User: The target is a bacterial acylphosphatase: MTATWQIVVHGLVQGVGFRAACVVEARRIGLAGWVRNRRDGTVEAIAHGEAEQLLALCEWMRQGPPGAQVSSCDVDRTWVAELPLKGFEQRASI

The starting nanobody, with both chains numbered sequentially: QVQLVESGGGLVQAGGSLRLSCAASGSEHDFEAMGWYRQAPGKQRELVAAISRSALNIYADSVKGRFTLSRDNAKNTVYLQMNSLKPEDTAVYYCNVLGGGSYWGQGTQVTVSS

Here is the predicted structure of the unmutated complex.
């Protein structure tokens, strides 16, 4: 059974290659969705797939790429995507 | 190749307990995530619980507070402690692991009598 999660990481997470690394990792795992920077300094991912795939992405995002310092990782497991998700991509910051 | 050995299923009265085990072996030794699904007759397979390498977890709402998932990374084994069992928990329980690919066990039957 698939689900869509919103994952938001806080800390030193922007300007460290987080989004590019997240795209690579999410594609390796096999998730659909996207990642972006937010104006509040966080990185937000919307990911769709099986529970174990989603947990694997969360596990990776809690560490991030070299240079990242993640202070917290918030997960909303009740997220409802309004559009079909295909592939995994970086989206424009907001 | 990954091989999964599931055990611990059986027949139990309502209110009883069972402990399921899934031991994973093969070329992959450090599984990213492991979990349990179940399928009752005439129903779709559904998630029961899953756990990451660092013990991040998720449970189906129907089992929260009654089931506890844990893993022993040294043994590549995941455990599902099922307490306060109900007839609605009757299903074939399948182990699933993620590590280089997704792998499924053959299933173990859990039957809860009223």
């Amino acid at each position: 059974m698939t689900a869509t999660w919103q994952i938001v990481v806080h800390g030193l997470v922007q300007g460290v290659g987080f989004r590019a690394a997240c795209v690579v990792e999410a594609r390796r795992i096999g998730l659909a969705g996207w990642v972006r920077n937010r104006r509040d300094g966080t990185v937000e991912a919307i990911a769709h797939g099986e529970a174990e795939q989603l947990l694997a992405l969360c596990e990776w995002m809690r560490q991030g790429p070299p240079g990242a310092q993640v202070s917290s990782c918030d997960v909303d497991r009740t997220w409802v995507a309004e559009l079909p998700l295909k592939g995994f991509e970086q989206r424009a910051s907001i | 190749q990954v091989q999964l050995v599931e055990s611990g299923g059986g027949l139990v009265q309502a209110g009883g307990s069972l402990r399921l085990s899934c031991a994973a072996s093969g070329s992959e030794h450090d599984f990213e995530a492991m979990g349990w699904y179940r399928q009752a007759p005439g129903k779709q397979r559904e998630l029961v619980a899953a756990i990451s390498r660092s013990a991040l977890n998720i449970y189906a709402d129907s089992v929260k507070g009654r089931f506890t998932l844990s893993r022993d990374n040294a043994k590549n084994t995941v455990y599902l402690q099922m307490n306060s069992l109900k007839p609605e928990d009757t299903a074939v329980y399948y182990c699933n692991v993620l590590g280089g690919g997704s792998y499924w066990g053959q299933g173990t039957q859990v039957t809860v009598s009223s």

Model: All structures and effects here are computed, not measured, and come from comparing predicted interfaces.

User: In the binder, Ala33 packs against target Glu52, Ser52 hydrogen-bonds to target Glu59, Arg53 grazes Glu59, and Leu56 rests on target Cys58 and Arg62. If we make Ala33 to Thr, Ser52 to Tyr, Arg53 to Lys and Leu56 to Gly, do we lose affinity?

Model: Yes, predicted affinity falls sharply, and no reliable pose emerges. Losing the serine's hydrogen bond and the leucine's packing could both matter.

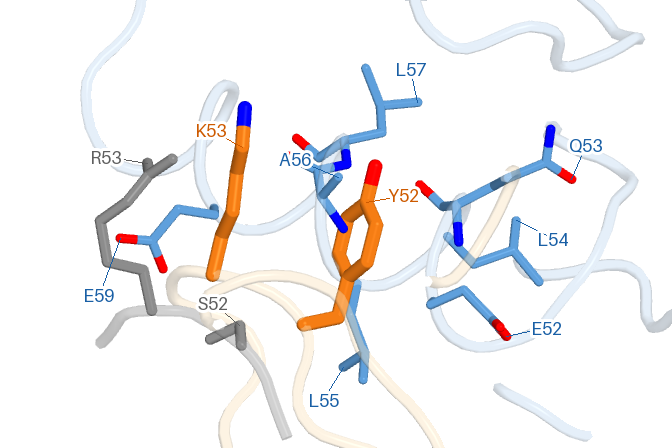
Ser52 to Tyr and Arg53 to Lys overlaid on the starting pose near target Leu55 and Glu59, with old side chains gray, new ones orange and the target blue. Here and below, any dashes link polar atoms that lie close in one sampled model; the text counts only contacts that most of the models share.

User: Binder Ala50 lightly brushes target Ala51 and Leu55. Is binding impaired by Ala50 to Val?

Model: Yes, severely in the prediction. This variant has no dependable placement, so there are no contacts to explain why.

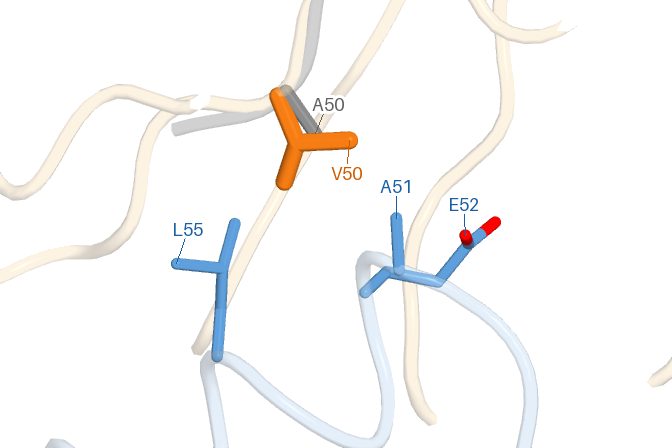
Ala50 to Val overlaid on the starting pose, by target Ala51, Glu52 and Leu55.

User: Binder Ala33 and Asn96 lie against target Glu52, while Ser52 and Ser54 hydrogen-bond to target Glu59. What would you expect from Ala33 to Arg, Ser52 to Val, Ser54 to Lys and Asn96 to His?

Model: Probably much weaker binding, with the pose left uncertain. Positive charges might seem suited to glutamates, but these edits add bulk and remove both hydroxyls that hold Glu59.

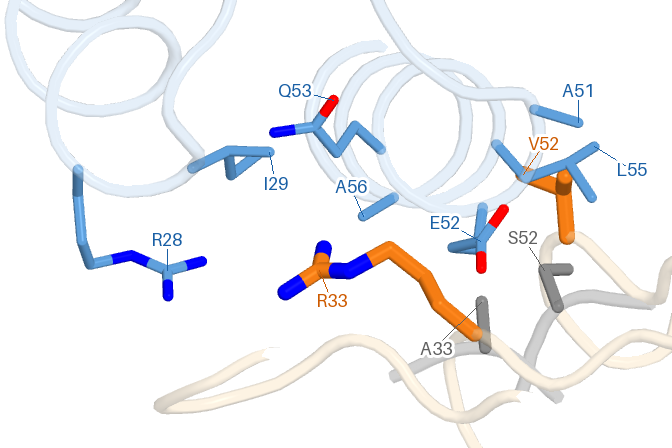
Ser52 to Val and Ala33 to Arg overlaid on the starting pose, near target Arg28, Glu52 and Leu55.

User: Binder Arg53 skims target Glu59, and Ile58 packs against target Trp5 and Arg77. What do Arg53 to Asp and Ile58 to Tyr do to binding?

Model: They greatly weaken predicted binding and leave no trustworthy pose. Aspartate may repel Glu59, or tyrosine may be too large beside Trp5.

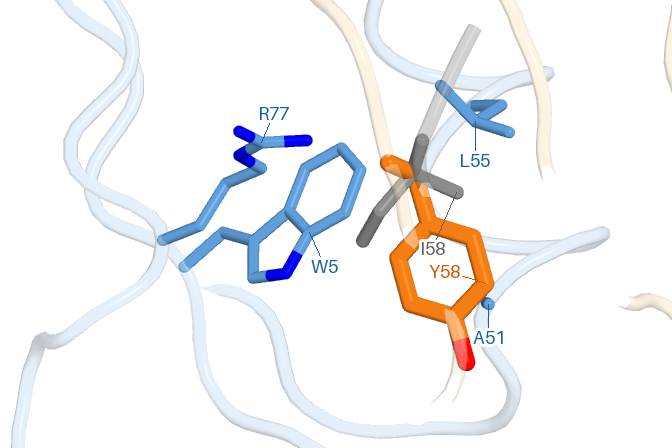
Ile58 to Tyr beside target Trp5, Leu55 and Arg77.

User: Binder Ala33 sits against target Glu52. If we make Ala33 to Val alone, do we lose affinity?

Model: No, predicted affinity is about the same. Valine also reaches target Leu55 and Ala56, but binder Glu32 loses its salt bridge to target Arg28, perhaps cancelling the benefit. The starting design remains the current lead.

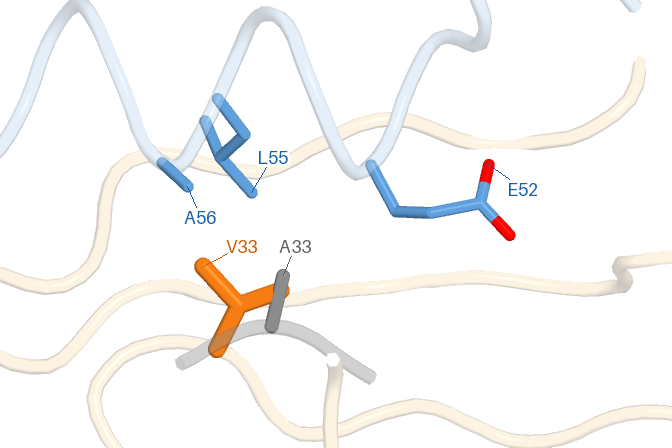
Ala33 to Val with target Glu52, Leu55 and Ala56.

User: Binder Ile58 rests on target Trp5 and Arg77, and Gly99 has no steady partner. Is binding impaired by Ile58 to Thr with Gly99 to Tyr?

Model: Yes, heavily in the prediction, which settles on no clear pose. A smaller, polar threonine may cover Trp5 poorly, though this pair cannot isolate that.

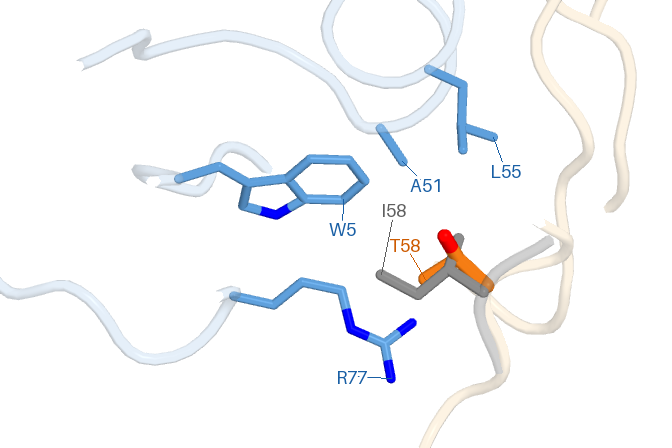
Ile58 to Thr overlaid on the starting pose, near target Trp5, Leu55 and Arg77.

User: Binder Ala33 meets target Glu52, Arg53 grazes target Glu59, Asn57 grazes target Leu55 and Arg77, and Gly99 makes no lasting contact. What would you expect from Ala33 to Val, Arg53 to Tyr, Asn57 to Ile and Gly99 to Tyr?

Model: Probably stronger binding, and this variant becomes the current lead. Val33 packs against target Glu52, Leu55 and Ala56, and binder Ser102 gains a hydrogen bond to Glu52. Tyr53 only skims Glu59, while Ile57 and Tyr99 have no steady partners. Val33 alone was neutral, so the other edits seem to contribute, perhaps indirectly.

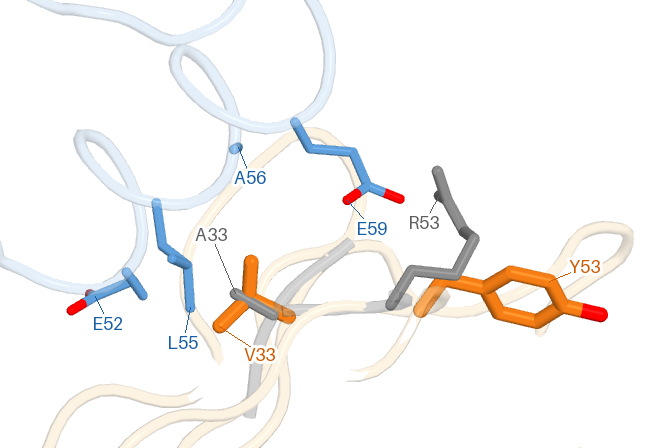
Ala33 to Val and Arg53 to Tyr near target Glu52, Leu55, Ala56 and Glu59.

User: In the current lead, binder Ala50 just brushes target Leu55. What does Ala50 to Val do to binding here?

Model: It strengthens predicted binding, and joins the current lead. Val50 packs against target Ala51 and Leu55, and binder Leu56 now meets Leu55 too, suggesting a better-filled hydrophobic patch. The same edit fared badly in the starting design, so its value apparently depends on the surrounding residues.

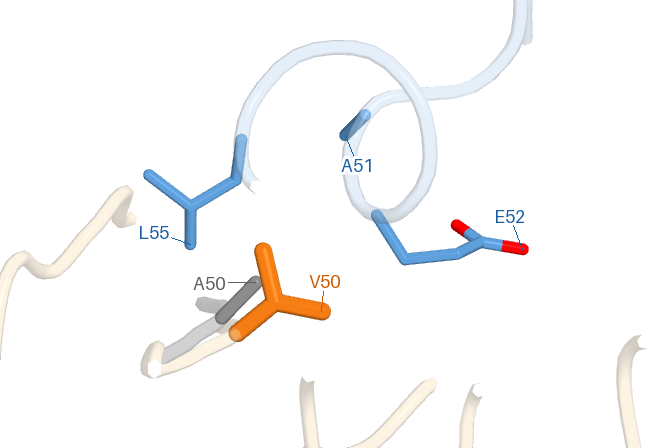
Ala50 to Val with target Ala51, Glu52 and Leu55.

User: Binder Tyr59 has only marginal contact with target Arg77. If we make Tyr59 to Phe, do we lose affinity?

Model: No, predicted affinity is kept, and the current lead stays. Phenylalanine grazes Arg77 likewise, so the hydroxyl seems dispensable. Binder Ser54 loses a backbone hydrogen bond to target Glu59 without evident cost.

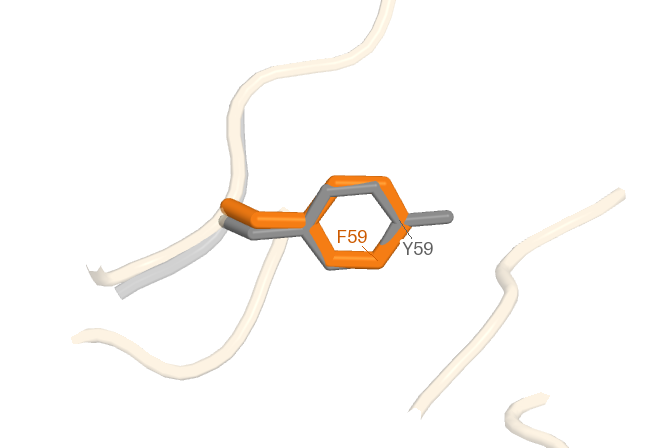
Tyr59 to Phe, with no target residue close enough to draw.

User: Binder Gly100 lightly touches target Arg28. Is binding impaired by Gly100 to Arg?

Model: Yes, it is predicted to be impaired. The arginine finds no steady partner, and binder Ser54's backbone bond to target Glu59 disappears. Repulsion from Arg28 or lost loop flexibility could be responsible.

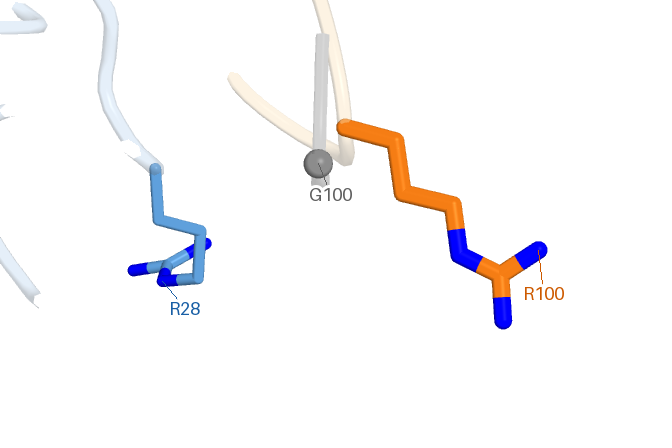
Gly100 to Arg near target Arg28.

User: Binder Glu32 forms a salt bridge with target Arg28, close to target Glu25. Binder Leu56 packs against target Leu55 and Arg62, Ile58 against Trp5, Leu55 and Arg77, and Asn96 against Glu52. What would you expect from Glu32 to Asp, Leu56 to Ile, Ile58 to Val and Asn96 to Gln?

Model: Probably far weaker binding. Ile56 keeps its partners and Gln96 adds a hydrogen bond to Glu52, but Asp32 loses the salt bridge and Val58 loses Arg77. Binder Ser102's bond to Glu52 and Ser54's backbone bond also go. The shorter side chains may simply fall short.

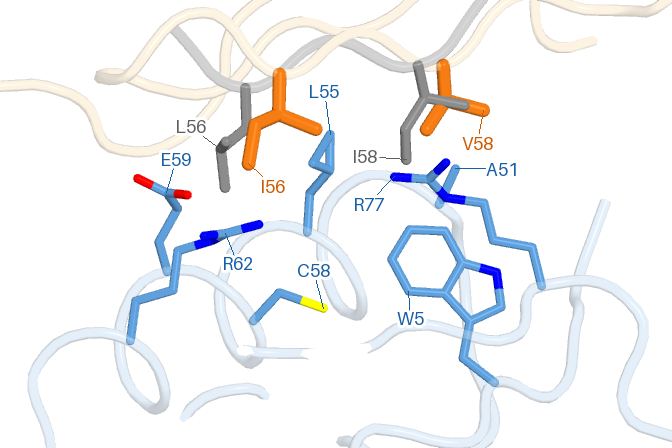
Ile58 to Val and Leu56 to Ile near target Trp5, Leu55, Arg62 and Arg77.

User: Binder His29 has no regular contact and Glu32 pairs with target Arg28. Binder Val33 covers target Glu52, Leu55 and Ala56, and Val50 covers Ala51 and Leu55. What do His29 to Ser, Glu32 to Pro, Val33 to Ala and Val50 to Ala do to binding?

Model: They weaken modelled binding greatly. Pro32 trades the salt bridge for packing on Ala56, Ala33 no longer reaches Ala56, and Ala50 only brushes its partners. Binder Tyr53 gains packing on target Glu59, but Leu56 leaves Arg62. Thinner packing and the lost charge pair probably outweigh the additions.

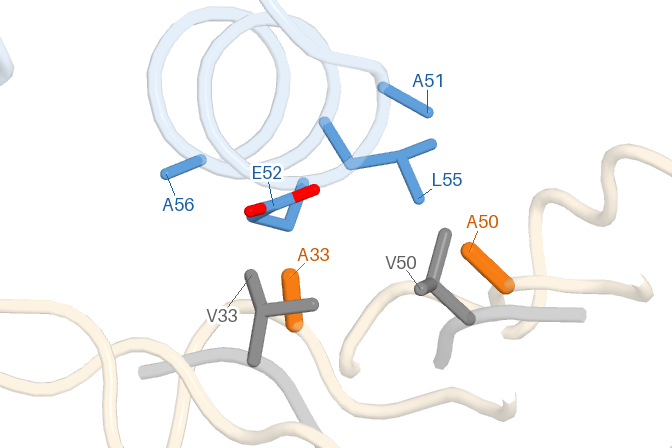
Val33 to Ala and Val50 to Ala by target Ala51, Glu52, Leu55 and Ala56.

User: Binder Asn96 packs against target Glu52. If we make Asn96 to Gly, do we lose affinity?

Model: Yes, predicted affinity falls steeply. Glycine makes no steady contact, and binder Ser54's backbone bond to target Glu59 is lost. Removing the side chain likely leaves a gap against Glu52 and may loosen the base of CDR3.

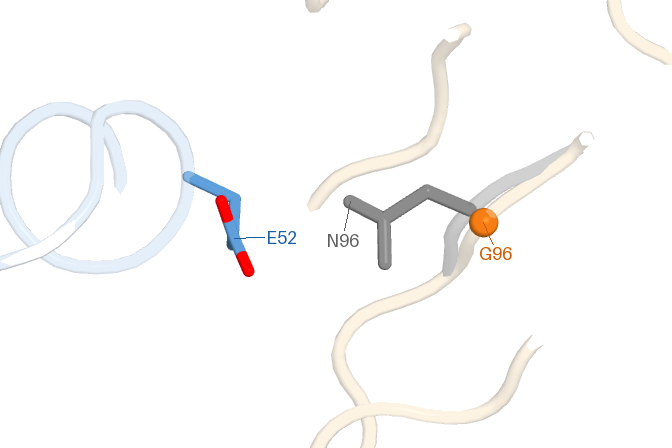
Asn96 to Gly beside target Glu52.

User: Binder Glu32 bridges to target Arg28, Ile51 grazes target Leu55, Tyr59 grazes target Arg77, and Ser102 hydrogen-bonds to target Glu52. Is binding impaired by Glu32 to Asp, Ile51 to Met, Tyr59 to Arg and Ser102 to Gly?

Model: Yes, drastically in the prediction, with no credible pose. Two polar links are put at risk and Arg59 could repel Arg77, but no single cause stands out.

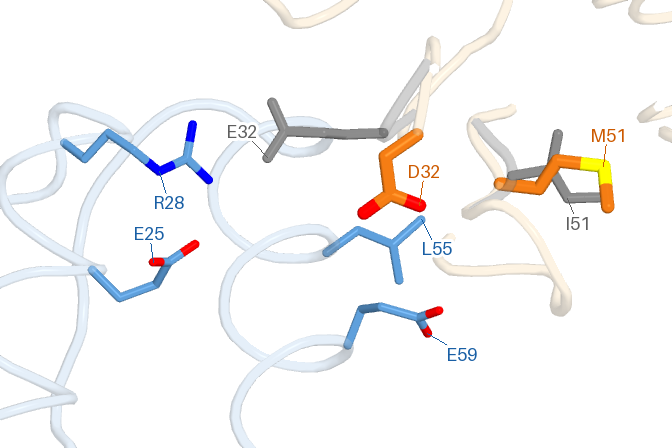
Glu32 to Asp and Ile51 to Met overlaid on the current lead's pose, near target Glu25, Arg28 and Leu55.

User: Binder Asp30 has no steady partner, and Asn96 rests on target Glu52. What would you expect from Asp30 to Arg with Asn96 to Leu?

Model: Probably stronger binding, and both edits enter the current lead. Leu96 packs against Glu52 and Arg30 just reaches target Glu59, although binder Ser102 loses its hydrogen bond and Ile58 leaves target Arg77. Leucine may fit the glutamate's carbon chain better, or the charge reversal may suit this acidic surface.

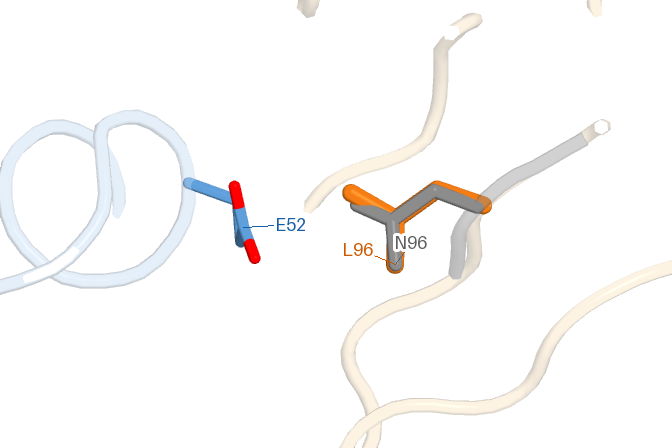
Asn96 to Leu beside target Glu52.

User: Binder Ile58 now packs against target Trp5, Ala51 and Leu55. What does Ile58 to Thr do to binding?

Model: It sharply weakens predicted binding. The binder adopts a different pose, with threonine hydrogen-bonding to Trp5. That bond apparently cannot replace isoleucine's hydrophobic packing.

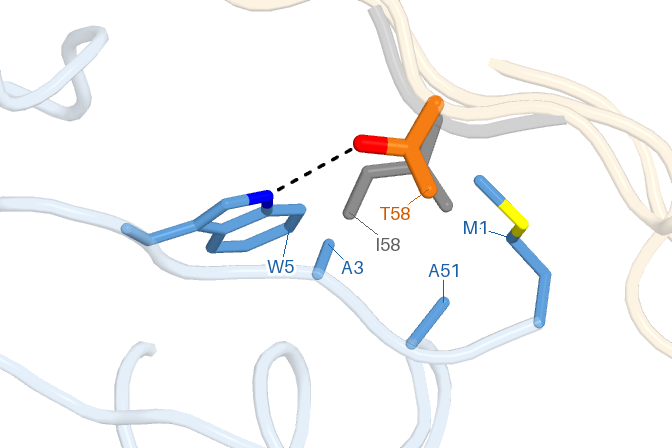
Ile58 to Thr, with the previous binder overlaid on the new pose, near target Met1, Trp5 and Ala51.

User: Which design comes out best?

Model: The one carrying Asp30 to Arg, Ala33 to Val, Ala50 to Val, Arg53 to Tyr, Asn57 to Ile, Asn96 to Leu and Gly99 to Tyr. It has a confidently modelled interface and is predicted to bind far better than the start.

Its sequence is: QVQLVESGGGLVQAGGSLRLSCAASGSEHRFEVMGWYRQAPGKQRELVAVISYSALIIYADSVKGRFTLSRDNAKNTVYLQMNSLKPEDTAVYYCLVLYGGSYWGQGTQVTVSS

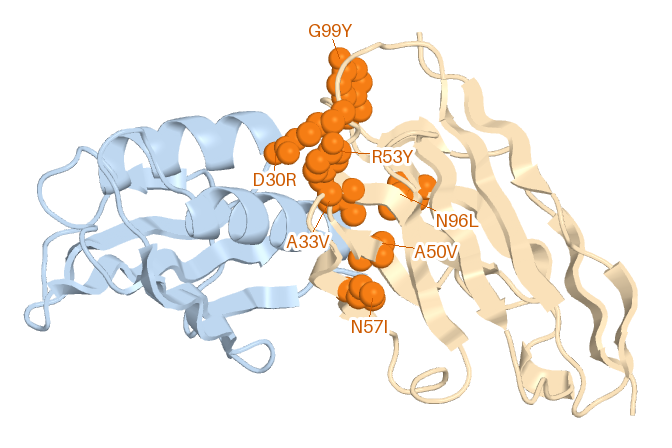
The final complex, with the target pale blue, the binder pale orange and the changed side chains as orange spheres.

User: What does this target want from a binder?

Model: The predictions favor hydrophobic cover along the target helix bearing Ala51, Leu55 and Ala56, supplied by binder Val33, Leu47, Val50, Leu56 and Ile58. Ile58 also covers target Trp5, and every variant replacing it fares much worse. Val50 helps only once other edits are present.

Around target Glu52, they favor side chains that pack, such as binder Leu96 and Leu98, with Tyr37 supplying a hydrogen bond. The small hydroxyl-bearing Ser52 and Ser54 hold target Glu59, and binder Glu32 reaches target Arg28, though these three were changed only alongside other edits.

They disfavor a polar residue at binder position 58, glycine at 96 and arginine at 100. Less certainly, they argue against shortening Glu32, replacing the two serines, or thinning the packing around target Leu55.